The target is a Sel1 repeat family protein from *Campylobacter concisus*, and the sequence below may be one domain of it. The binder is an 88-residue minibinder built from helices. Structures and outcomes here are all computed, not measured: each verdict on binding comes from a predicted score for the interface, and whether any of these designs really binds is unknown.

Target sequence: MKKSILFLAFAVLSLSANWDENMQNCINKSDAKACESFTKKLSSECENKDKTSCFLYADMLGRGLGVEKDMVRSYEIFKSLCENGSSEACYELATNICKETA

Starting binder sequence: MEEKKKEIVKLIDEFIEVLKKVGMAKPETVEFLEKFKEAVRNGEKEQFSKGAKYIKIKTMQIKKEGHPKAYKKALRIHYRIVELLRQL

This is the structural model for those sequences.
């Protein structure tokens, strides 16, 4: 019983660990394949209506990390998130607009 | 200049404490953030974007993991770090 509960907790952490491992290798080690895997996971989660994953996916699109750079689509995703109450997306939209006009 | 660096280092330490409270302070995460503190101390500007992006992603992960109060604190820390880094 205790081991079964521990295995369930480890299984949940293991699903998160694959996300973490790809993120760490992408950001810390500039591993292009890890970036592709991380960003593909974010895209899939975004399609399943995870708004936080949509935010991160838009960030990856704008930078071309693990996906072909697409600033127009990045802007559109941030704009939609901002209009739906995401203050963090509104912040990104404001800073991205200023950067574009500079 | 040295005052802003000290404030950023303190903010990174506060971020580590937020991660500890929600069980997300794994060894590799703490190691990265300790290296980011050192990069700030040494003025290694080429590392600032990477460090800030890492903190942004971890902040959003706190939200994904279902910790809304920790997320709000982490987000404030992230924005203050970004603001101060721009001044270095």
């Amino acid at each position: 019983m205790k081991k079964s509960i521990l295995f369930l907790a480890f299984a949940v952490l293991s699903l998160s660990a694959n996300w973490d491992e790809n993120m760490q290798n992408c950001i810390n080690k500039s591993d292009a394949k890890a970036c592709e895997s991380f960003t593909k996971k974010l895209s899939s989660e975004c399609e399943n209506k995870d708004k936080t994953s949509c935010f991160l996916y838009a960030d990856m699109l704008g930078r071309g990390l693990g996906v072909e750079k697409d600033m127009v689509r990045s802007y559109e995703i941030f704009k939609s998130l901002c209009e739906n109450g995401s203050s963090e997306a509104c912040y990104e939209l404001a800073t991205n607009i200023c950067k574009e006009t500079a | 200049m040295e005052e802003k660096k000290k404030e950023i280092v303190k903010l990174i330490d506060e971020f580590i404490e937020v991660l500890k409270k929600v069980g997300m302070a794994k060894p590799e995460t703490v190691e990265f953030l300790e290296k980011f503190k050192e990069a700030v101390r040494n003025g290694e500007k080429e590392q600032f974007s990477k460090g800030a992006k890492y903190i942004k992603i971890k902040t959003m992960q706190i939200k994904k993991e279902g910790h809304p109060k920790a997320y709000k604190k982490a987000l404030r820390i992230h924005y203050r770090i970004v603001e101060l880094l721009r001044q270095l």

The site lies mostly on target helices. It mixes hydrophobic and aromatic residues (W19, M23, I27, F38, F55, L56, L65, Y91) with many acids (D20, E45, D50, D59, E88, E92) and a few basic residues, among them R63 and K99. In the starting model, helix 3 of the binder made most of the contacts, with helices 2 and 4 on either side. Each trial changed one or two binder residues in the working design, meaning the best design so far, and a change was kept only if the prediction improved.

Trial 1 combined K26H, in a loop, with F32V, on helix 2. Taken together, the K26H/F32V variant may well bind the target less tightly than the working design, which stayed as it was. K26 had formed a salt bridge with target D20, while H26 made no steady contact. V32 still packed against N28, as F32 had, and the nearby T29 lost its hydrogen bond to Q24. The lost charge pair probably contributed, but the two substitutions were not separated.

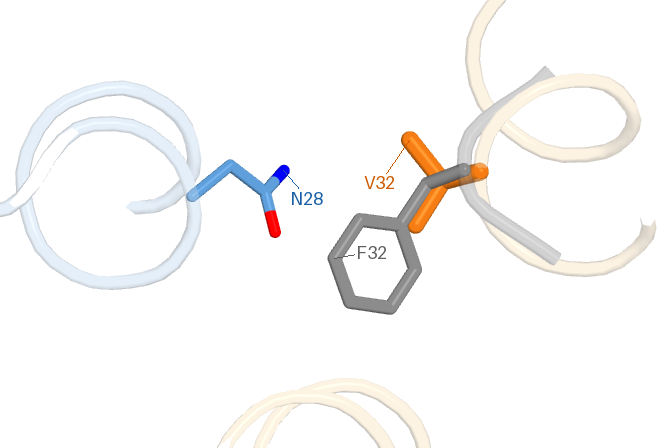
F32V beside target N28, with the old side chain in gray, the new one in orange and the target in blue. Dashes in these pictures mark polar contacts in a single prediction; the text follows the consensus of the predictions, so the two can differ.

Trial 2 combined K58I on helix 3 with R86N on helix 4. The modeled complex suggested that K58I/R86N loosened binding relative to the working design, so neither was kept. K58 had paired with D20 and packed against M23; I58 kept only a faint contact with M23. R86 had made just a slight contact with T95, and N86 made none that lasted. Isoleucine has no charge to offer D20, a likely part of the loss.

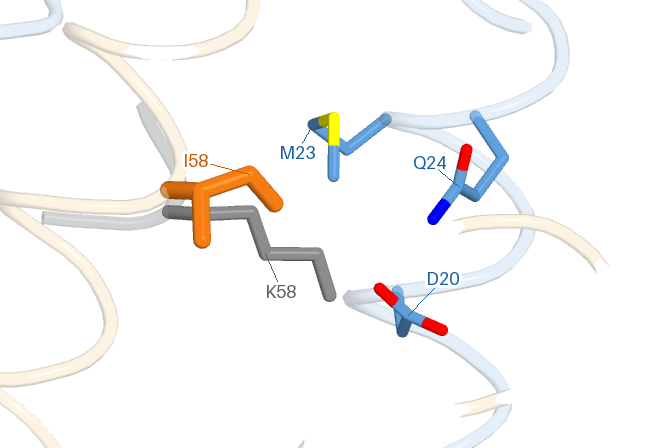
K58I, shown with target D20, M23 and Q24.

Trial 3 tested M60K on helix 3. Carrying M60K, the binder was predicted to be severely impaired in binding, and the working design did not change. M60 had sat among T52, F55, L56 and E88 of the target. With K60 the model gave no reliable placement, so its contacts cannot be read. A charged side chain probably suits this partly hydrophobic spot poorly.

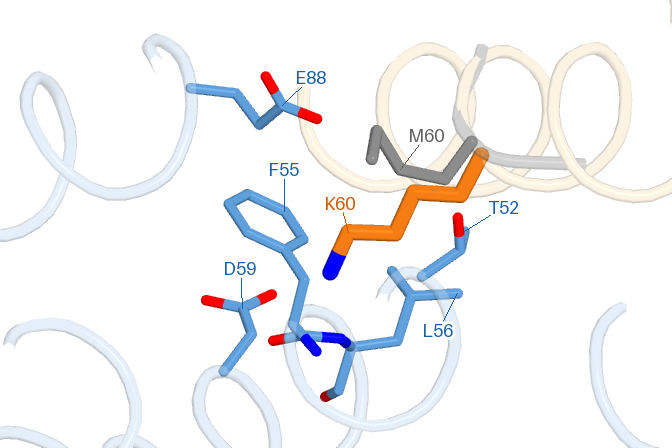
M60K laid onto the earlier design's pose, near target T52, F55, L56, D59 and E88.

Trial 4 tested L75N on helix 4. After L75N, the prediction showed a loss in affinity relative to the working design, and L75 stayed. Both leucine and asparagine only grazed E88, and Y79 even gained a hydrogen bond to E92. The contacts therefore do not explain the result.

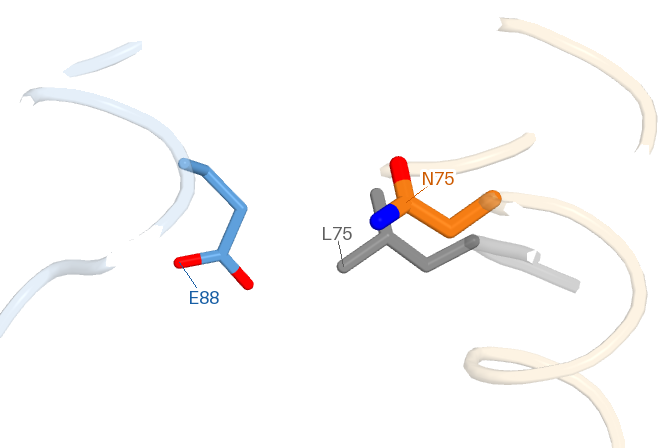
L75N, shown with target E88.

Trial 5 tested K64L on helix 3. The binder bearing K64L was predicted to stick to the target far worse than the working design, and it was dropped. K64 had packed on W19 and T52, formed salt bridges with E45 and D50, and hydrogen-bonded to S53. L64 kept the packing but lost every polar contact. The likely reason is that leucine left two target acids without a partner.

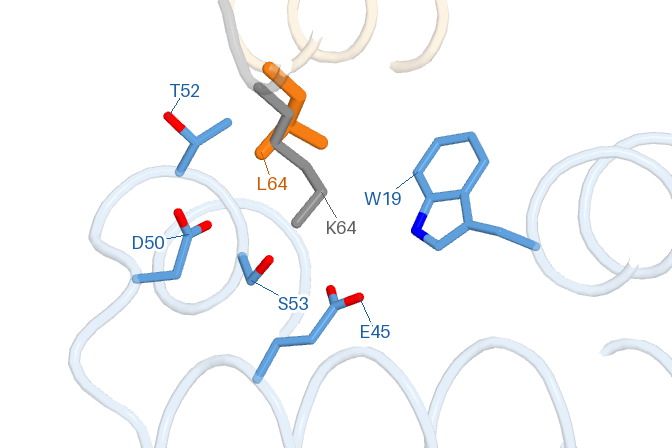
K64L, shown with target W19, E45, D50, T52 and S53.

Trial 6 tested K56R on helix 3. In simulations of the complex, the K56R variant was predicted to bind less favorably than the working design, so K56 was retained. Both side chains paired with D59 and E92, and both sat near the like-charged R63. What R56 lost was the packing on F55, which may account for the predicted drop; keeping the positive charge was not enough.

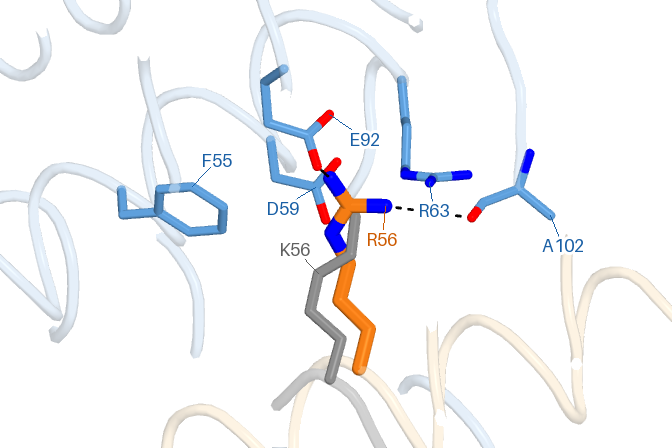
K56R, shown with target F55, D59, R63, E92 and A102.

Trial 7 combined K58M on helix 3 with Y79R on helix 4. The K58M/Y79R variant may well bind the target less tightly than the working design, and neither substitution was carried forward. M58 lost the salt bridge to D20 and barely reached M23, whereas R79 still packed on Y91 as Y79 had. Q61 also lost its hydrogen bond to D20. The missing charge at position 58 is a plausible factor, though the pair was not split.

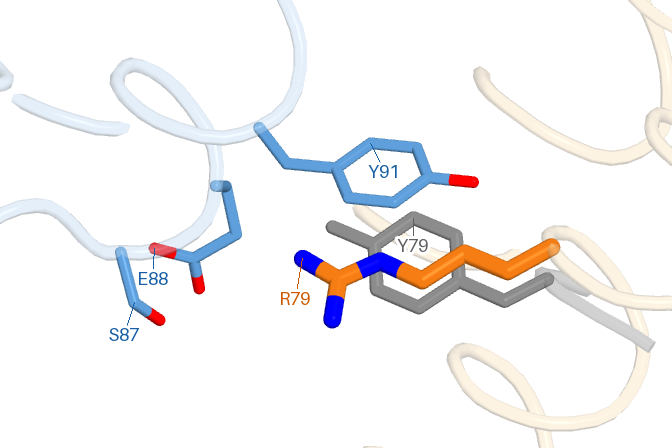
Y79R, shown with target S87, E88 and Y91.

Trial 8 combined K58S on helix 3 with L75Y on helix 4. The modeled complex suggested that K58S/L75Y loosened binding greatly compared with the working design, which was left alone. S58 made no steady contact, giving up both D20 and M23. Y75 packed on E88 more firmly than L75 had, while M60 lost its own packing there. Serine is short and uncharged, so it probably could not replace lysine, but the share owed to L75Y is unknown.

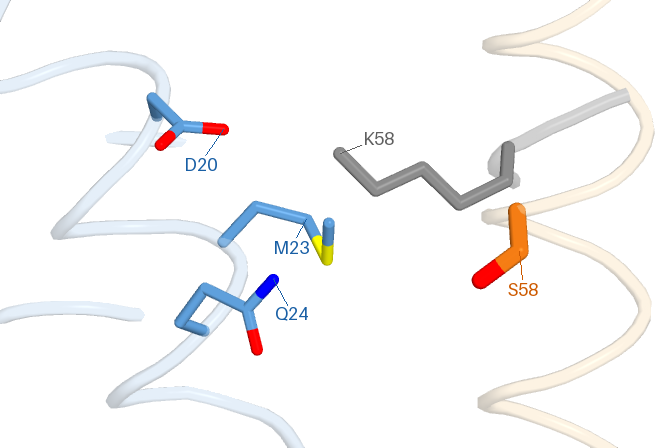
K58S, shown with target D20, M23 and Q24.

Trial 9 combined Q61I and E65D, both on helix 3. Carrying Q61I/E65D, the binder was predicted to be impaired in binding relative to the working design, and both were discarded. Q61 had packed on W19 and hydrogen-bonded to D20; I61 kept only the packing. Position 65 made no steady contact before or after. Isoleucine's side chain cannot hydrogen-bond, which may explain part of the loss.

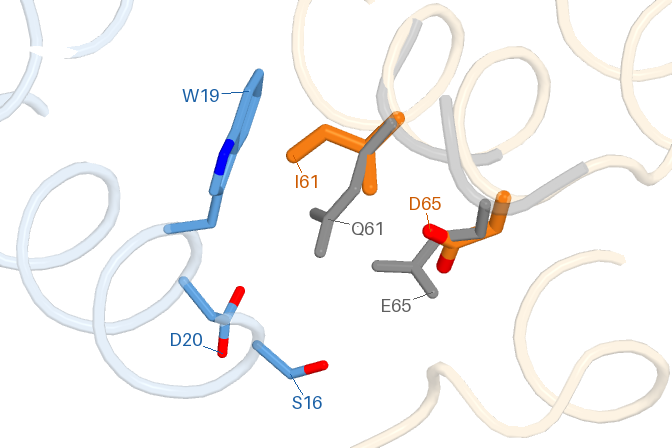
Q61I and E65D, shown with target S16, W19 and D20.

Trial 10 combined K56V and K58R on helix 3. After K56V/K58R, the prediction showed a large loss in affinity relative to the working design, so both lysines remained. V56 still packed on F55 but lost its packing on D59 and its salt bridges with D59 and E92. R58 kept the D20 salt bridge and the M23 packing. The contacts point towards the uncharged valine as the likelier problem, without proving it.

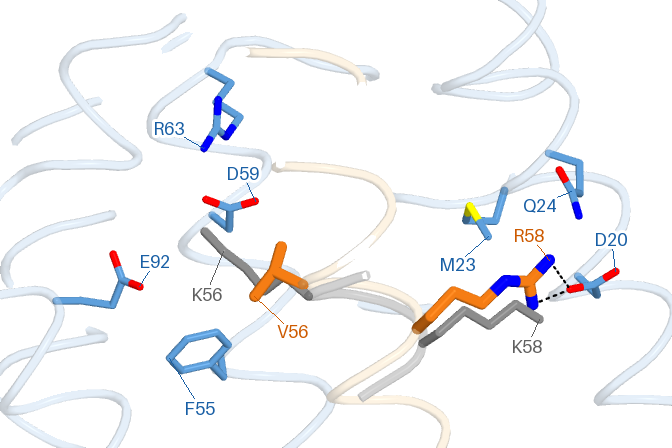
K56V and K58R, shown with target D20, M23, Q24, F55, D59, R63 and E92.

Trial 11 combined K21E on helix 1 with Y71F on helix 4. The binder bearing K21E/Y71F was predicted to stick to the target better than the working design, and both substitutions were carried forward. Position 21 made no steady target contact with either residue. At position 71, a tyrosine hydrogen bond to E88 gave way to phenylalanine packing against the same residue. These contacts do not show why the prediction improved, or which substitution mattered.

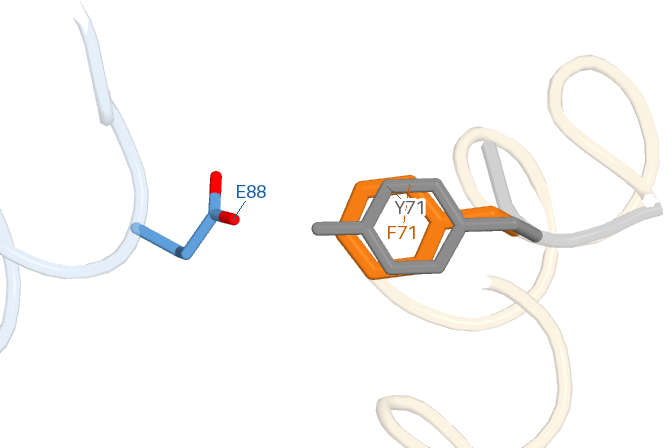
Y71F, shown with target E88.

Trial 12 tested K53R on helix 3, now alongside E21 and F71. In simulations of the complex, the K53R variant was predicted to bind more favorably than the working design, and R53 was carried forward. K53 had packed on I27, R63 and L65, and R53 did the same while adding a salt bridge with D59. That extra charge pair may have outweighed the like charge of nearby R63, which was present in both versions.

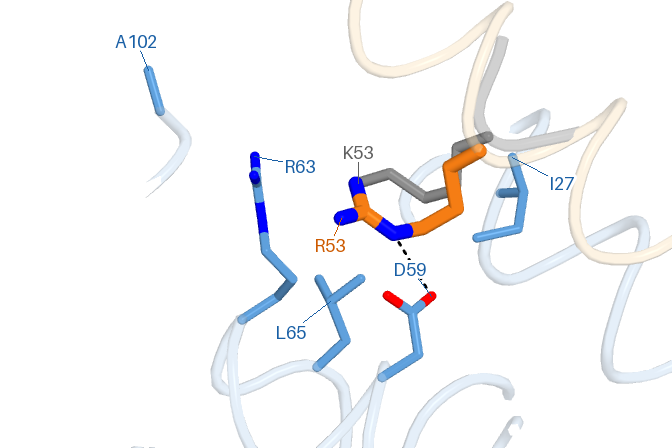
K53R, shown with target I27, D59, R63, L65 and A102.

Trial 13 tested K63P on helix 3. The K63P variant may well bind the target far less tightly than the working design, and K63 stayed. K63 had formed a salt bridge with E88; P63 made no steady contact. The damage spread to neighbors, as K64 lost its salt bridges with E45 and D50 and M60 its packing on T52. Proline commonly disrupts helices, which would fit this wider loss.

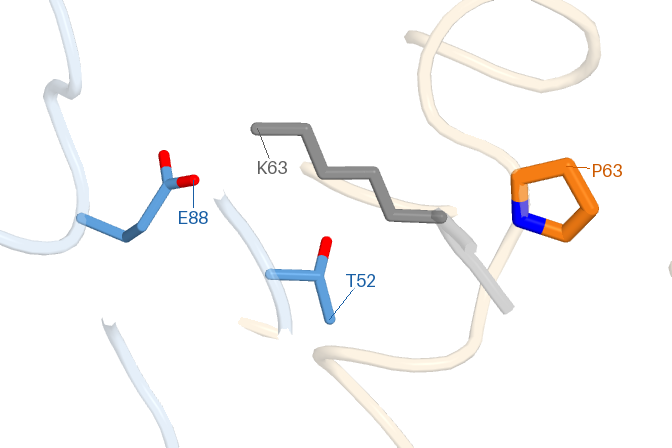
K63P, shown with target T52 and E88.

Trial 14 combined M60R and K63V on helix 3. The modeled complex suggested that M60R/K63V loosened binding severely compared with the working design, which was unchanged. M60 had packed on T52, F55, L56 and E88, and K63 had paired with E88. The variant had no dependable modeled placement, so new contacts cannot be described. Swapping a hydrophobic residue for a charged one at position 60 may have contributed.

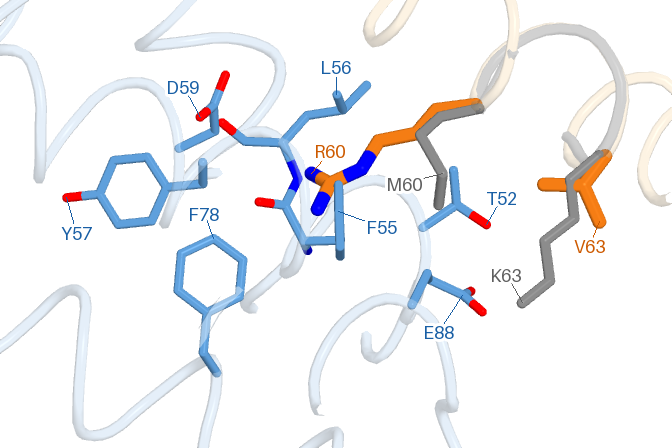
M60R and K63V laid onto the earlier design's pose, near target T52, F55, L56, Y57, D59, F78 and E88.

Trial 15 tested K56Y on helix 3. Carrying K56Y, the binder was predicted to be badly impaired in binding relative to the working design, and K56 was kept. The lysine had packed on F55 and D59 and formed salt bridges with D59 and E92. The tyrosine variant could not be placed with confidence. Tyrosine normally lacks the positive charge that those acids would favor, a probable reason for the loss.

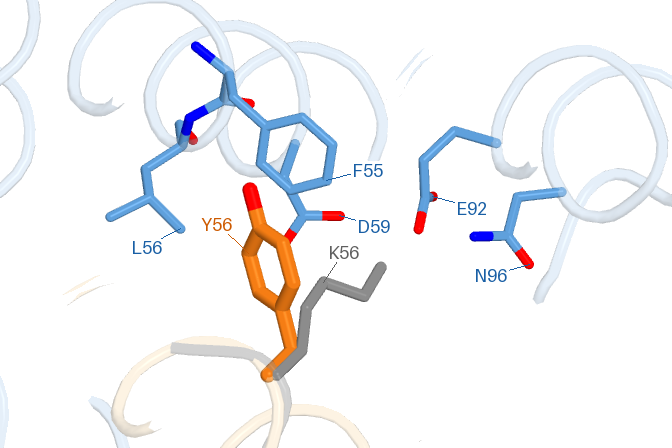
K56Y laid onto the earlier design's pose, near target F55, L56, D59, E92 and N96.

Trial 16 combined R53Q on helix 3 with R86D on helix 4. After R53Q/R86D, the prediction showed approximate parity in affinity with the working design, so R53 and R86 were retained. Q53 replaced the D59 salt bridge with a hydrogen bond and packed only on R63, losing I27 and L65. D86 removed a like charge near K99 but made no steady contact. Gains and losses may have offset each other, though the pair cannot show this.

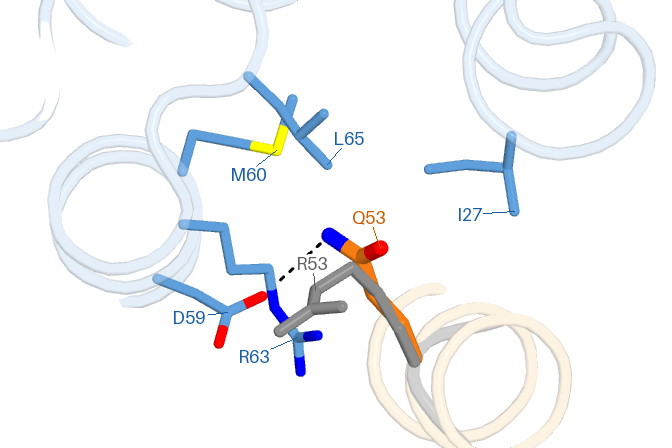
R53Q, shown with target I27, D59, M60, R63 and L65.

The best design overall was therefore the one reached in trial 12, which differs from the start by K21E, Y71F and K53R and was predicted to bind better than it.

Final binder sequence: MEEKKKEIVKLIDEFIEVLKEVGMAKPETVEFLEKFKEAVRNGEKEQFSKGARYIKIKTMQIKKEGHPKAFKKALRIHYRIVELLRQL

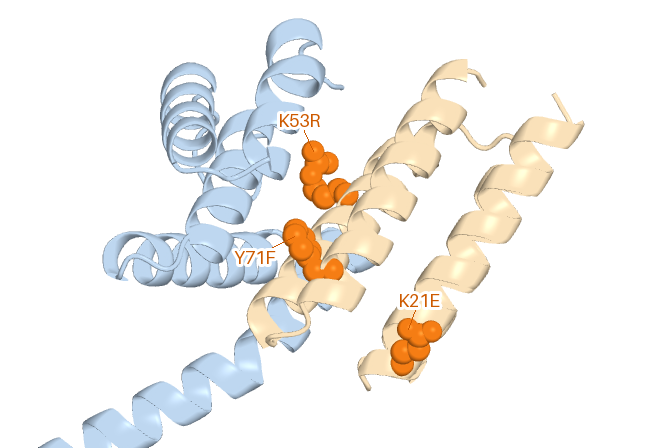
The whole final complex, with the target in pale blue, the binder in pale orange and the side chains that differ from the start as orange spheres.

The predictions favor a binder whose central helix sets positive charges against the target's acids while keeping a hydrophobic contact between them. K64 is the clearest case: leucine kept its packing but lost E45 and D50, at a large predicted cost. K56 seems to need both its charge, for D59 and E92, and its fit against F55, since arginine, tyrosine and (alongside K58R) valine were all predicted to do worse. At position 58, a positive charge facing D20 looks useful, although every test there came with a second substitution.

M60 is best left hydrophobic, in contact with F55 and L56; both variants with a basic residue there were predicted to do far worse, one of them alongside K63V. K63 suits E88, and proline should be avoided at that position. Q61 probably benefits from staying polar near D20, but its only test was paired. Position 53 favors arginine over lysine, while glutamine remains possible, having roughly tied in the predictions alongside R86D.

On helix 4, phenylalanine at 71 is compatible with the improved design, but its effect was never separated from K21E. Leucine at 75 is the safer choice over asparagine, for reasons the contacts do not reveal.